Researcher: The target is a transcriptional regulator of the ArsR family.

Target sequence: MARLTKNDDKPAITDPAALGVAADQASEFLKSLANPVRLRILCMLADGEATVGEITDRLAARQSLVSQHLALLRKDGLVSATRDGQSIRYALADIRVERLIGVLYETFCPRG

Starting minibinder sequence: HELLRRFEELGENPEIDFEEYSRVFRDIARYILENGENLPQEDIDALRVLDEAFRDAIRSGDEDYARYLFDSILKQIKYLFERIQ

Predicted complex (target, then binder):
Amino acid sequence: MARLTKNDDKPAITDPAALGVAADQASEFLKSLANPVRLRILCMLADGEATVGEITDRLAARQSLVSQHLALLRKDGLVSATRDGQSIRYALADIRVERLIGVLYETFCPRG
Amino acid sequence: HELLRRFEELGENPEIDFEEYSRVFRDIARYILENGENLPQEDIDALRVLDEAFRDAIRSGDEDYARYLFDSILKQIKYLFERIQ
Repeated sequence: MARLTKNDDKPAITDPAALGVAADQASEFLKSLANPVRLRILCMLADGEATVGEITDRLAARQSLVSQHLALLRKDGLVSATRDGQSIRYALADIRVERLIGVLYETFCPRG
Repeated sequence: HELLRRFEELGENPEIDFEEYSRVFRDIARYILENGENLPQEDIDALRVLDEAFRDAIRSGDEDYARYLFDSILKQIKYLFERIQ
């Protein structure tokens, strides 16, 4: 049975310097996600690896626009890119993304 | 377009000449700034982001990723040039 308490599943931060570092890291992480197209890409990749072409088709967007968002995500370490023949295959590379996408989906899951 | 042809020629070499890339890309960026007043800023920004990623890939020796990014840049340039004409 899951409990929704703030402190049961998280380490306590008692060092002021460590709190500042954690906040900076969290802020940078959230900034990397703060774009609707990037969030859609990450949601797709949470369901499995995909080529840029597969992502482009699913999003109905131009490949170069998708590629630039993927480049931003890769630079921040949130996705990995590996060669797949003459294409690039992308996968999630950060467990924090998987966790956050789950929370965002439950919070904003569209049926309207 | 002569700039597009020069950019395409860069891709014909197995190793992309970075100095020549930089010169041609700068000329292309100038052309877009001078003639692309109706282009969406998002599309111009995408070109800038891809160029920055390409330069980083070259510096880090990630040749497969750099080649993929070069192809993506070429596609974006073609798209933008079509909208200018």

Modeller: Nothing here is measured; all structures and binding effects are computed predictions.

Researcher: Summarise what the binder substitutions Lys75→Ser and Gln76→Met do to binding.

Modeller: Greatly reduced binding is predicted. Lys75 hydrogen-bonds to target Gln63, and Gln76 to target Arg62 and Ser64. The mutant cannot be placed reliably, perhaps because serine is too short and methionine lacks the amide. The starting design remains the template, the best so far, on which each mutant is built.

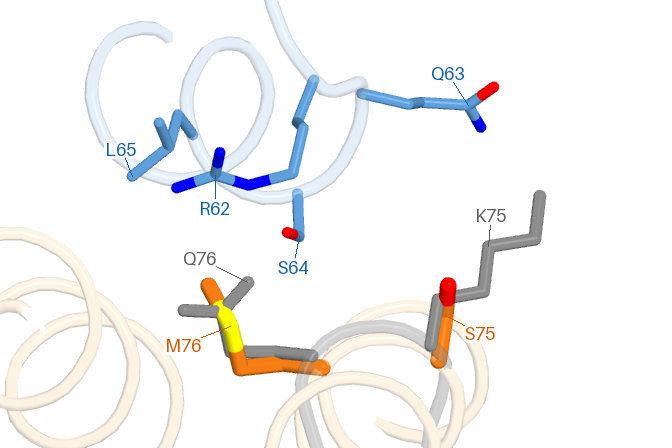
Lys75→Ser and Gln76→Met near target Arg62, Gln63 and Ser64, with old side chains gray, new ones orange and target residues blue. The close-ups each come from a single predicted structure, whose polar contacts are dashed; the text counts only contacts that most of the models share.

Researcher: Does Tyr65→Phe enhance binding?

Modeller: No, it sharply reduces predicted binding. Both rings rest against target Arg74, so the contacts don't explain the loss, though it suggests the hydroxyl matters.

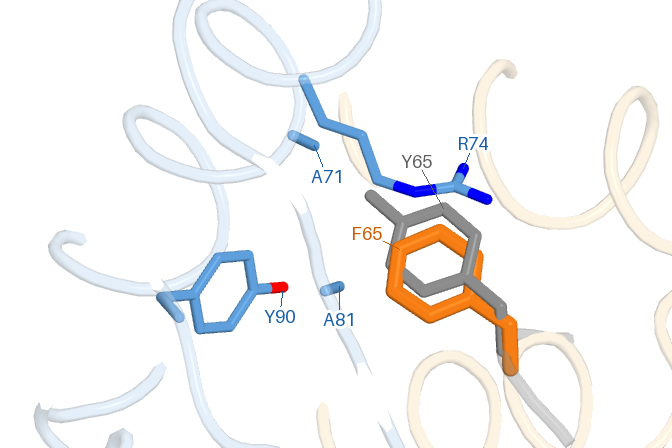
Tyr65→Phe beside target Ala71, Arg74, Ala81 and Tyr90.

Researcher: Can Asp56→Ser with Tyr79→Gly out-bind the template?

Modeller: No, it is predicted to fall far short. Asp56 has no lasting target contact, whereas Tyr79 lies against target Arg62. No dependable complex emerges. Losing the ring and putting flexible glycine in a helix may both hurt, but neither substitution is isolated.

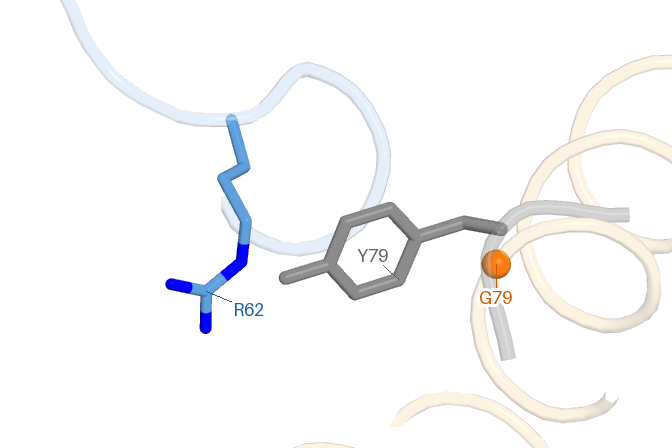
Tyr79→Gly beside target Arg62.

Researcher: So if I introduce Glu42→Arg and Tyr65→His, does binding go down?

Modeller: Yes, predicted binding drops steeply. In the template, Glu42 touches target Leu65 and Tyr65 meets target Arg74. The mutant's placement is uncertain. Either the smaller ring or the charge reversal near an arginine-rich site could be responsible.

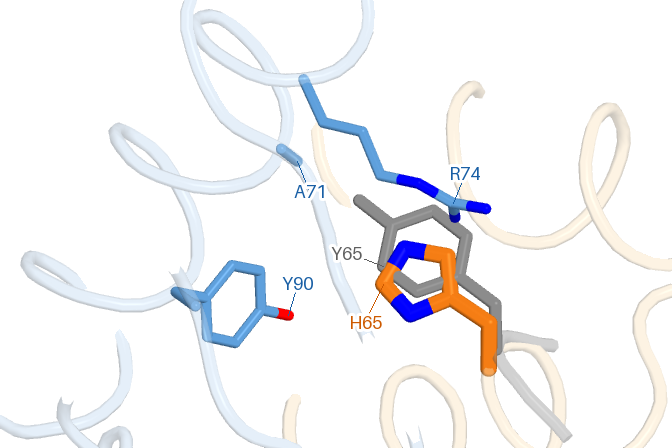
Tyr65→His near target Ala71, Arg74 and Tyr90.

Researcher: Summarise the consequence of Tyr65→Gln with Tyr68→Arg.

Modeller: Much weaker predicted binding, with no trustworthy bound arrangement. Two rings go at once: Tyr65 against target Arg74, and Tyr68, which covers target Val52 and Ile88 and hydrogen-bonds to target Ser67. Flexible polar chains may replace that packing poorly.

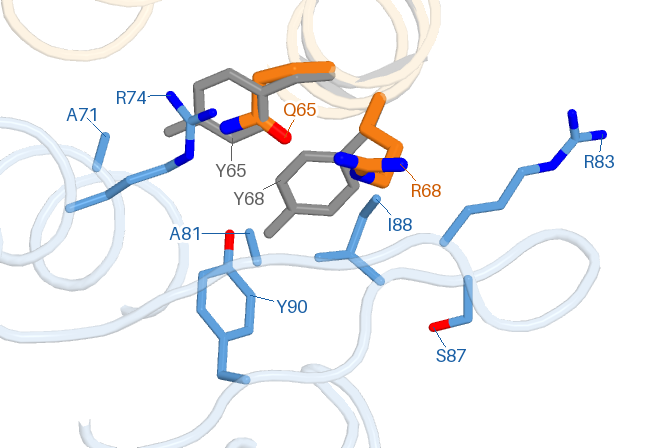
Tyr65→Gln and Tyr68→Arg, overlaid on the template's pose, near target Arg74, Arg83 and Ile88.

Researcher: Does Asp43→Thr enhance binding?

Modeller: No, modelled binding is greatly reduced. Asp43, on the binder's third helix, forms a salt bridge with target Arg62. Neutral threonine cannot, and the mutant finds no clear position, which suggests this charge pair helps anchor the helix.

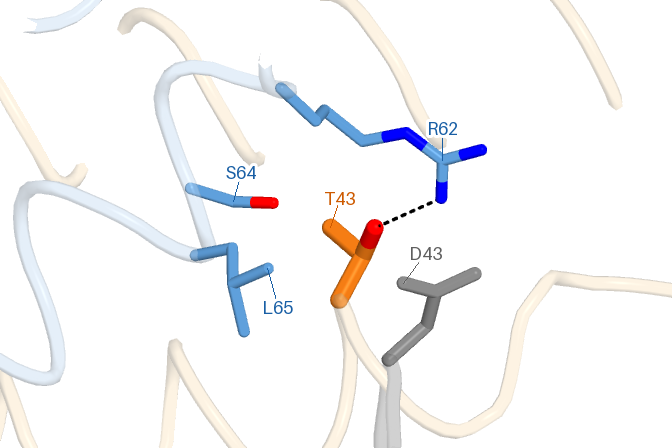
Asp43→Thr near target Arg62, Ser64 and Leu65.

Researcher: Can Val49→Ala out-bind the template?

Modeller: No, it falls far short in the prediction. Val49 sits against Gln68 and Leu72 on a target helix. The mutant's contacts are uncertain, but alanine is probably too small to reach across both.

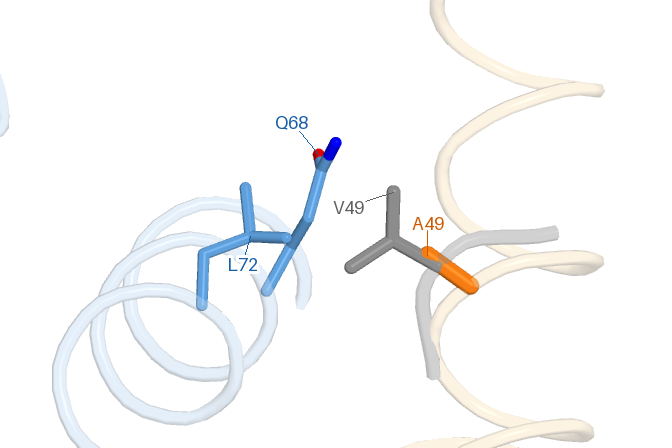
Val49→Ala facing target Gln68 and Leu72.

Researcher: So if I introduce Leu50→Phe, does binding go down?

Modeller: Yes, it is expected to drop sharply. Leu50 fits against target Ser67 and Gln68, while the mutant has no convincing docking. A rigid ring may be too bulky between these helices.

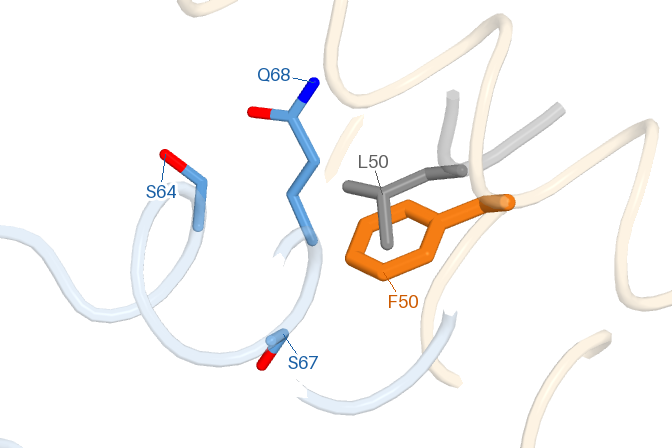
Leu50→Phe facing target Ser64, Ser67 and Gln68.

Researcher: Summarise the consequence of Ala46→Ile with Lys75→Gln.

Modeller: Enhanced binding is predicted, and this becomes the template. Ala46 touches only target Gln68; isoleucine also reaches target Ser64 and Leu65, apparently filling spare room. Gln75 exchanges lysine's hydrogen bond to target Gln63 for bonds to the target backbone at Gln63 and Ser64. Binder Tyr79 also gains a hydrogen bond to target Arg62. Either substitution, or both, could supply the benefit.

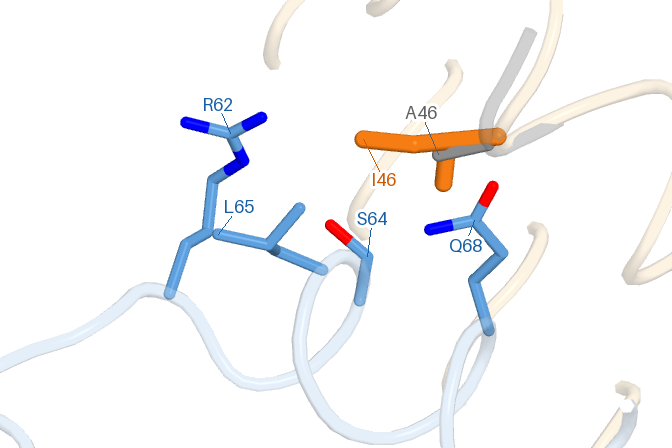
Ala46→Ile among target Ser64, Leu65 and Gln68.

Researcher: Does Leu50→Gln with Gln76→Tyr enhance binding?

Modeller: No, computed binding is far weaker, with no reliable pose. Leu50 now contacts target Ser64, Ser67 and Gln68, and Gln76 hydrogen-bonds to target Arg62 and Ser64. Burying an amide at 50 may be costly, and tyrosine may not fit at 76.

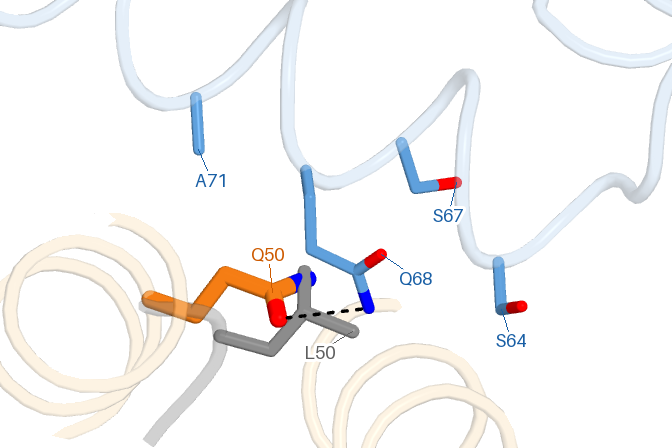
Leu50→Gln near target Ser64, Ser67 and Gln68.

Researcher: Can Ile46→Gly with Tyr68→Lys out-bind the template?

Modeller: No, it is predicted to fall short. Glycine gives up isoleucine's packing and only grazes target Gln68. Lysine loses tyrosine's hold on target Val52 and Ser67, merely brushing target Gln86 and Ile88. New contacts elsewhere, including binder Tyr65 with target Ile88, apparently don't compensate.

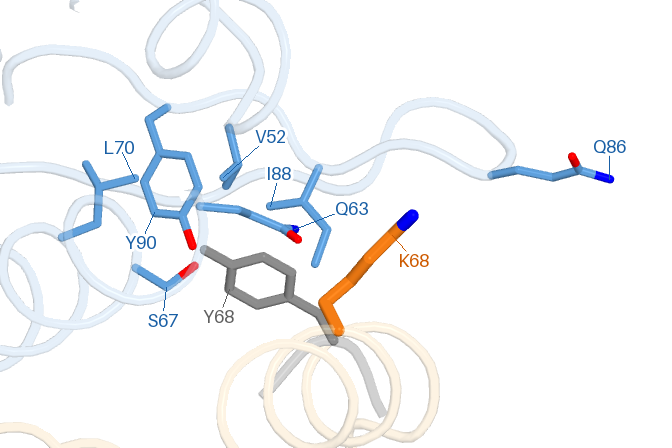
Tyr68→Lys near target Val52, Ser67, Gln86 and Ile88.

Researcher: So if I introduce Tyr65→Asp, does binding go down?

Modeller: Yes, predicted binding drops a long way. Tyr65 lies against target Arg74, so an acid might seem a natural partner, yet the mutant has no settled placement. Tyrosine's reach and shape seem to matter more here than opposite charge.

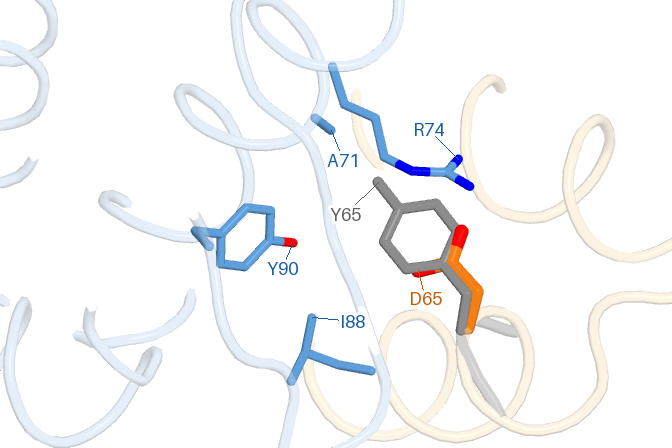
Tyr65→Asp, overlaid on the template's pose, near target Arg74, Ile88 and Tyr90.

Researcher: Summarise the consequence of Gln76→Glu.

Modeller: Enhanced predicted binding, so Glu76 joins the template. Glutamate keeps glutamine's packing and hydrogen bond with target Ser64, while the hydrogen bond to target Arg62 becomes a salt bridge. Adding a complementary charge with little change in shape probably explains the gain. Hydrogen bonds also appear from binder Tyr68 to target Tyr90 and binder Gln75 to target Ser64.

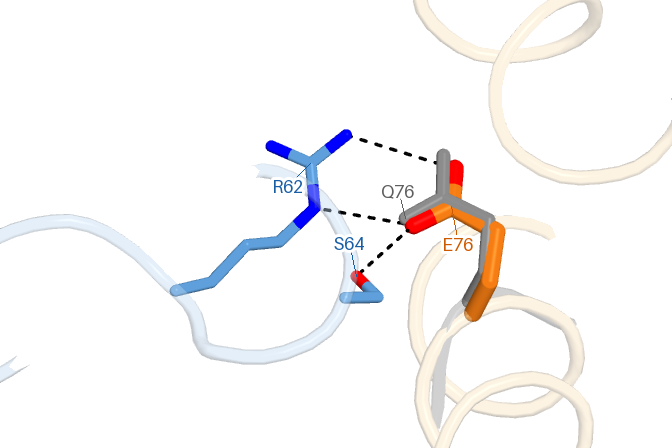
Gln76→Glu beside target Arg62 and Ser64.

Researcher: Does Gln75→Trp with Glu76→Lys enhance binding?

Modeller: No, it greatly reduces modelled binding and leaves the complex ill-defined. Lysine puts a positive charge where Glu76 pairs with target Arg62, and bulky tryptophan is unlikely to reproduce Gln75's bonds to the target backbone. Both may contribute.

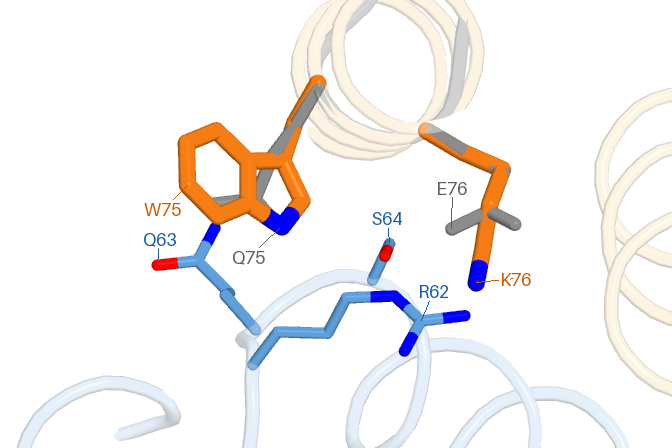
Gln75→Trp and Glu76→Lys, overlaid on the template's pose, near target Arg62, Gln63 and Ser64.

Researcher: Can Tyr68→Trp out-bind the template?

Modeller: No, its predicted binding falls short. Tryptophan still covers target Val52 and Ile88 and reaches target Gln63, but loses the hydrogen bonds to target Ser67 and Tyr90. The larger ring seems a poor exchange for those polar links.

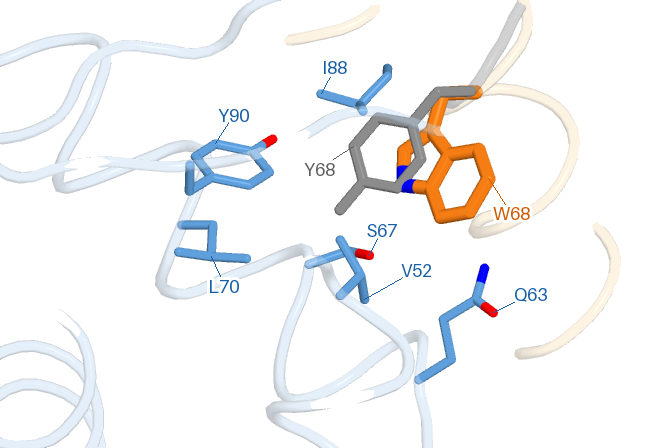
Tyr68→Trp among target Val52, Ser67, Ile88 and Tyr90.

Researcher: So if I introduce Asp64→Ile and Tyr68→Glu, does binding go down?

Modeller: No, it is predicted to go up, and both enter the template. Position 64 gives up its salt bridge with target Arg83, but isoleucine spreads over Arg83, Gln86, Ser87 and Ile88, on the target's strands and their connecting loop. Glu68 loses the bond to target Ser67, yet still touches target Val52 and Ile88 and hydrogen-bonds to target Tyr90. Binder Tyr65 gains contact with target Ile88, and binder Ser72 a bond to target Gln63. Broader packing may outweigh the lost bonds, though the credit belongs to the pair.

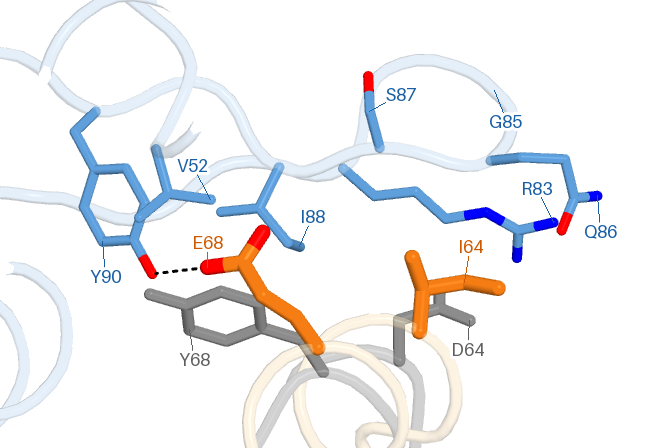
Asp64→Ile and Tyr68→Glu near target Val52, Arg83, Ile88 and Tyr90.

Researcher: Summarise the consequence of Ile64→Gly with Glu68→Arg.

Modeller: Reduced binding is expected. Glycine scarcely reaches target Arg83 and Ile88. Arginine still meets target Val52 and Ile88, but hydrogen-bonds to the target's Gln63 instead of its Tyr90. Lost strand packing and the reversed charge are both plausible causes.

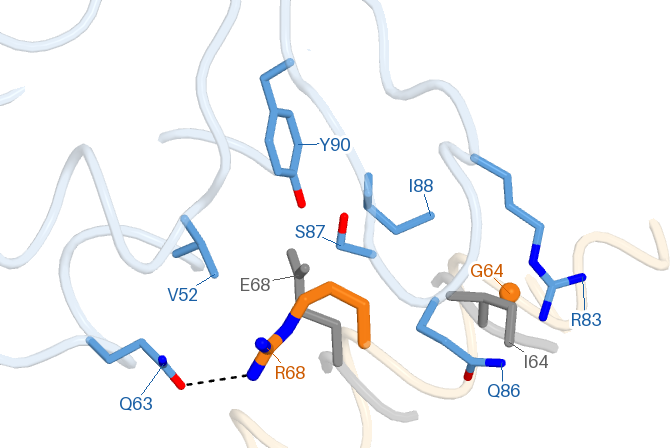
Ile64→Gly and Glu68→Arg near target Gln63, Arg83, Ile88 and Tyr90.

Researcher: Does Tyr65→Phe with Glu76→Leu enhance binding?

Modeller: No, predicted binding is much reduced. Leucine touches target Ser64 but loses the hydrogen bond there and the salt bridge to target Arg62. Phenylalanine keeps tyrosine's packing and adds target Ala71, while binder Ile64 loses target Gln86 and Ser87. Since Tyr65→Phe alone harms the starting design, leucine may be only partly responsible.

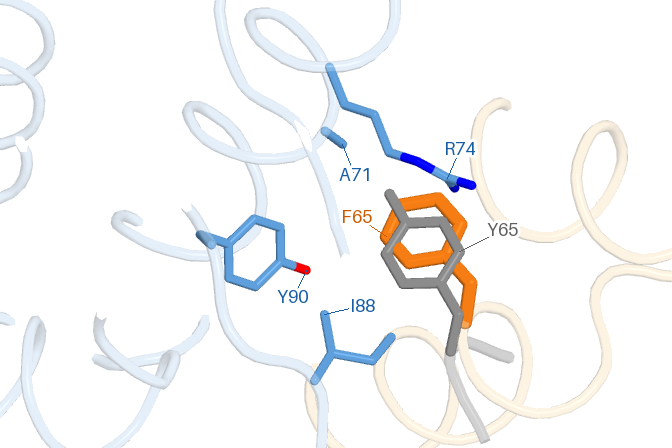
Tyr65→Phe among target Ala71, Arg74, Ile88 and Tyr90.

Researcher: Can Asp45→Glu with Ser72→Phe out-bind the template?

Modeller: No, it falls short in the prediction. Either acid at 45 only skims target Gln68. Ser72 hydrogen-bonds to target Gln63 and Ser67; phenylalanine instead presses against them and target Val52 and Ser64, while binder Glu68 loses contact with that valine. Crowding and lost hydrogen bonds at 72 are plausible causes, though the two substitutions aren't separated.

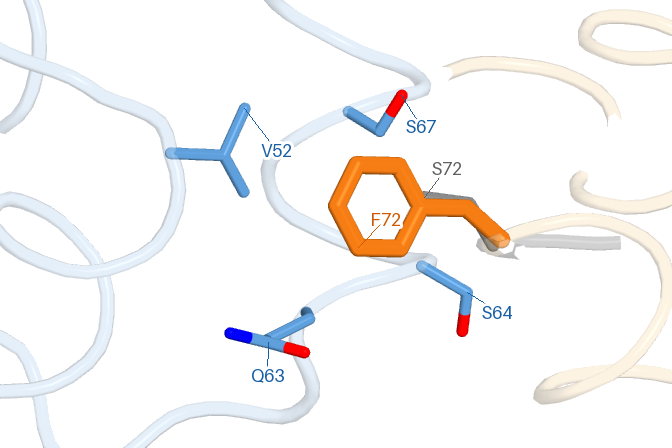
Ser72→Phe among target Val52, Gln63, Ser64 and Ser67.

Researcher: Which design is best overall?

Modeller: The one carrying Ala46→Ile, Asp64→Ile, Tyr68→Glu, Lys75→Gln and Gln76→Glu. It is predicted to bind far better than the start, with a confidently modelled interface.

Final sequence: HELLRRFEELGENPEIDFEEYSRVFRDIARYILENGENLPQEDIDILRVLDEAFRDAIRSGDEIYARELFDSILQEIKYLFERIQ

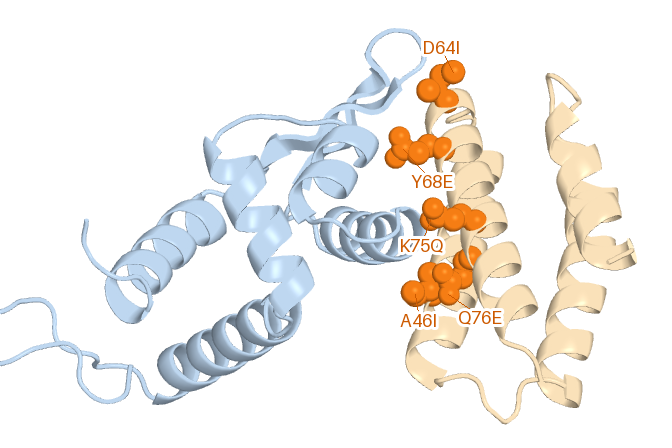
The final complex, with the target pale blue, the binder pale orange and side chains that differ from the start as orange spheres.

Researcher: What does this target want from a binder?

Modeller: The predictions favor acids at binder positions 43 and 76 around target Arg62, with binder Tyr79 alongside. Binder Asp62 pairs with target Arg74, though no mutant probes it. Against the target helix, they favor branched aliphatic side chains: Ile46, Val49 and Leu50. Toward the target strands, they favor binder Ile64 together with Glu68, and tyrosine at 65, where even phenylalanine fares badly. Binder Ser72 and Gln75 supply hydrogen bonds around target Gln63, Ser64 and Ser67.

They disfavor neutralising 43, shrinking 49, and placing phenylalanine at 50 or tryptophan at 68. Mutants that bring glycine or new positive charge to the interface, or aromatic rings to 72, 75 or 76, also lose predicted binding, although that evidence comes only from paired substitutions.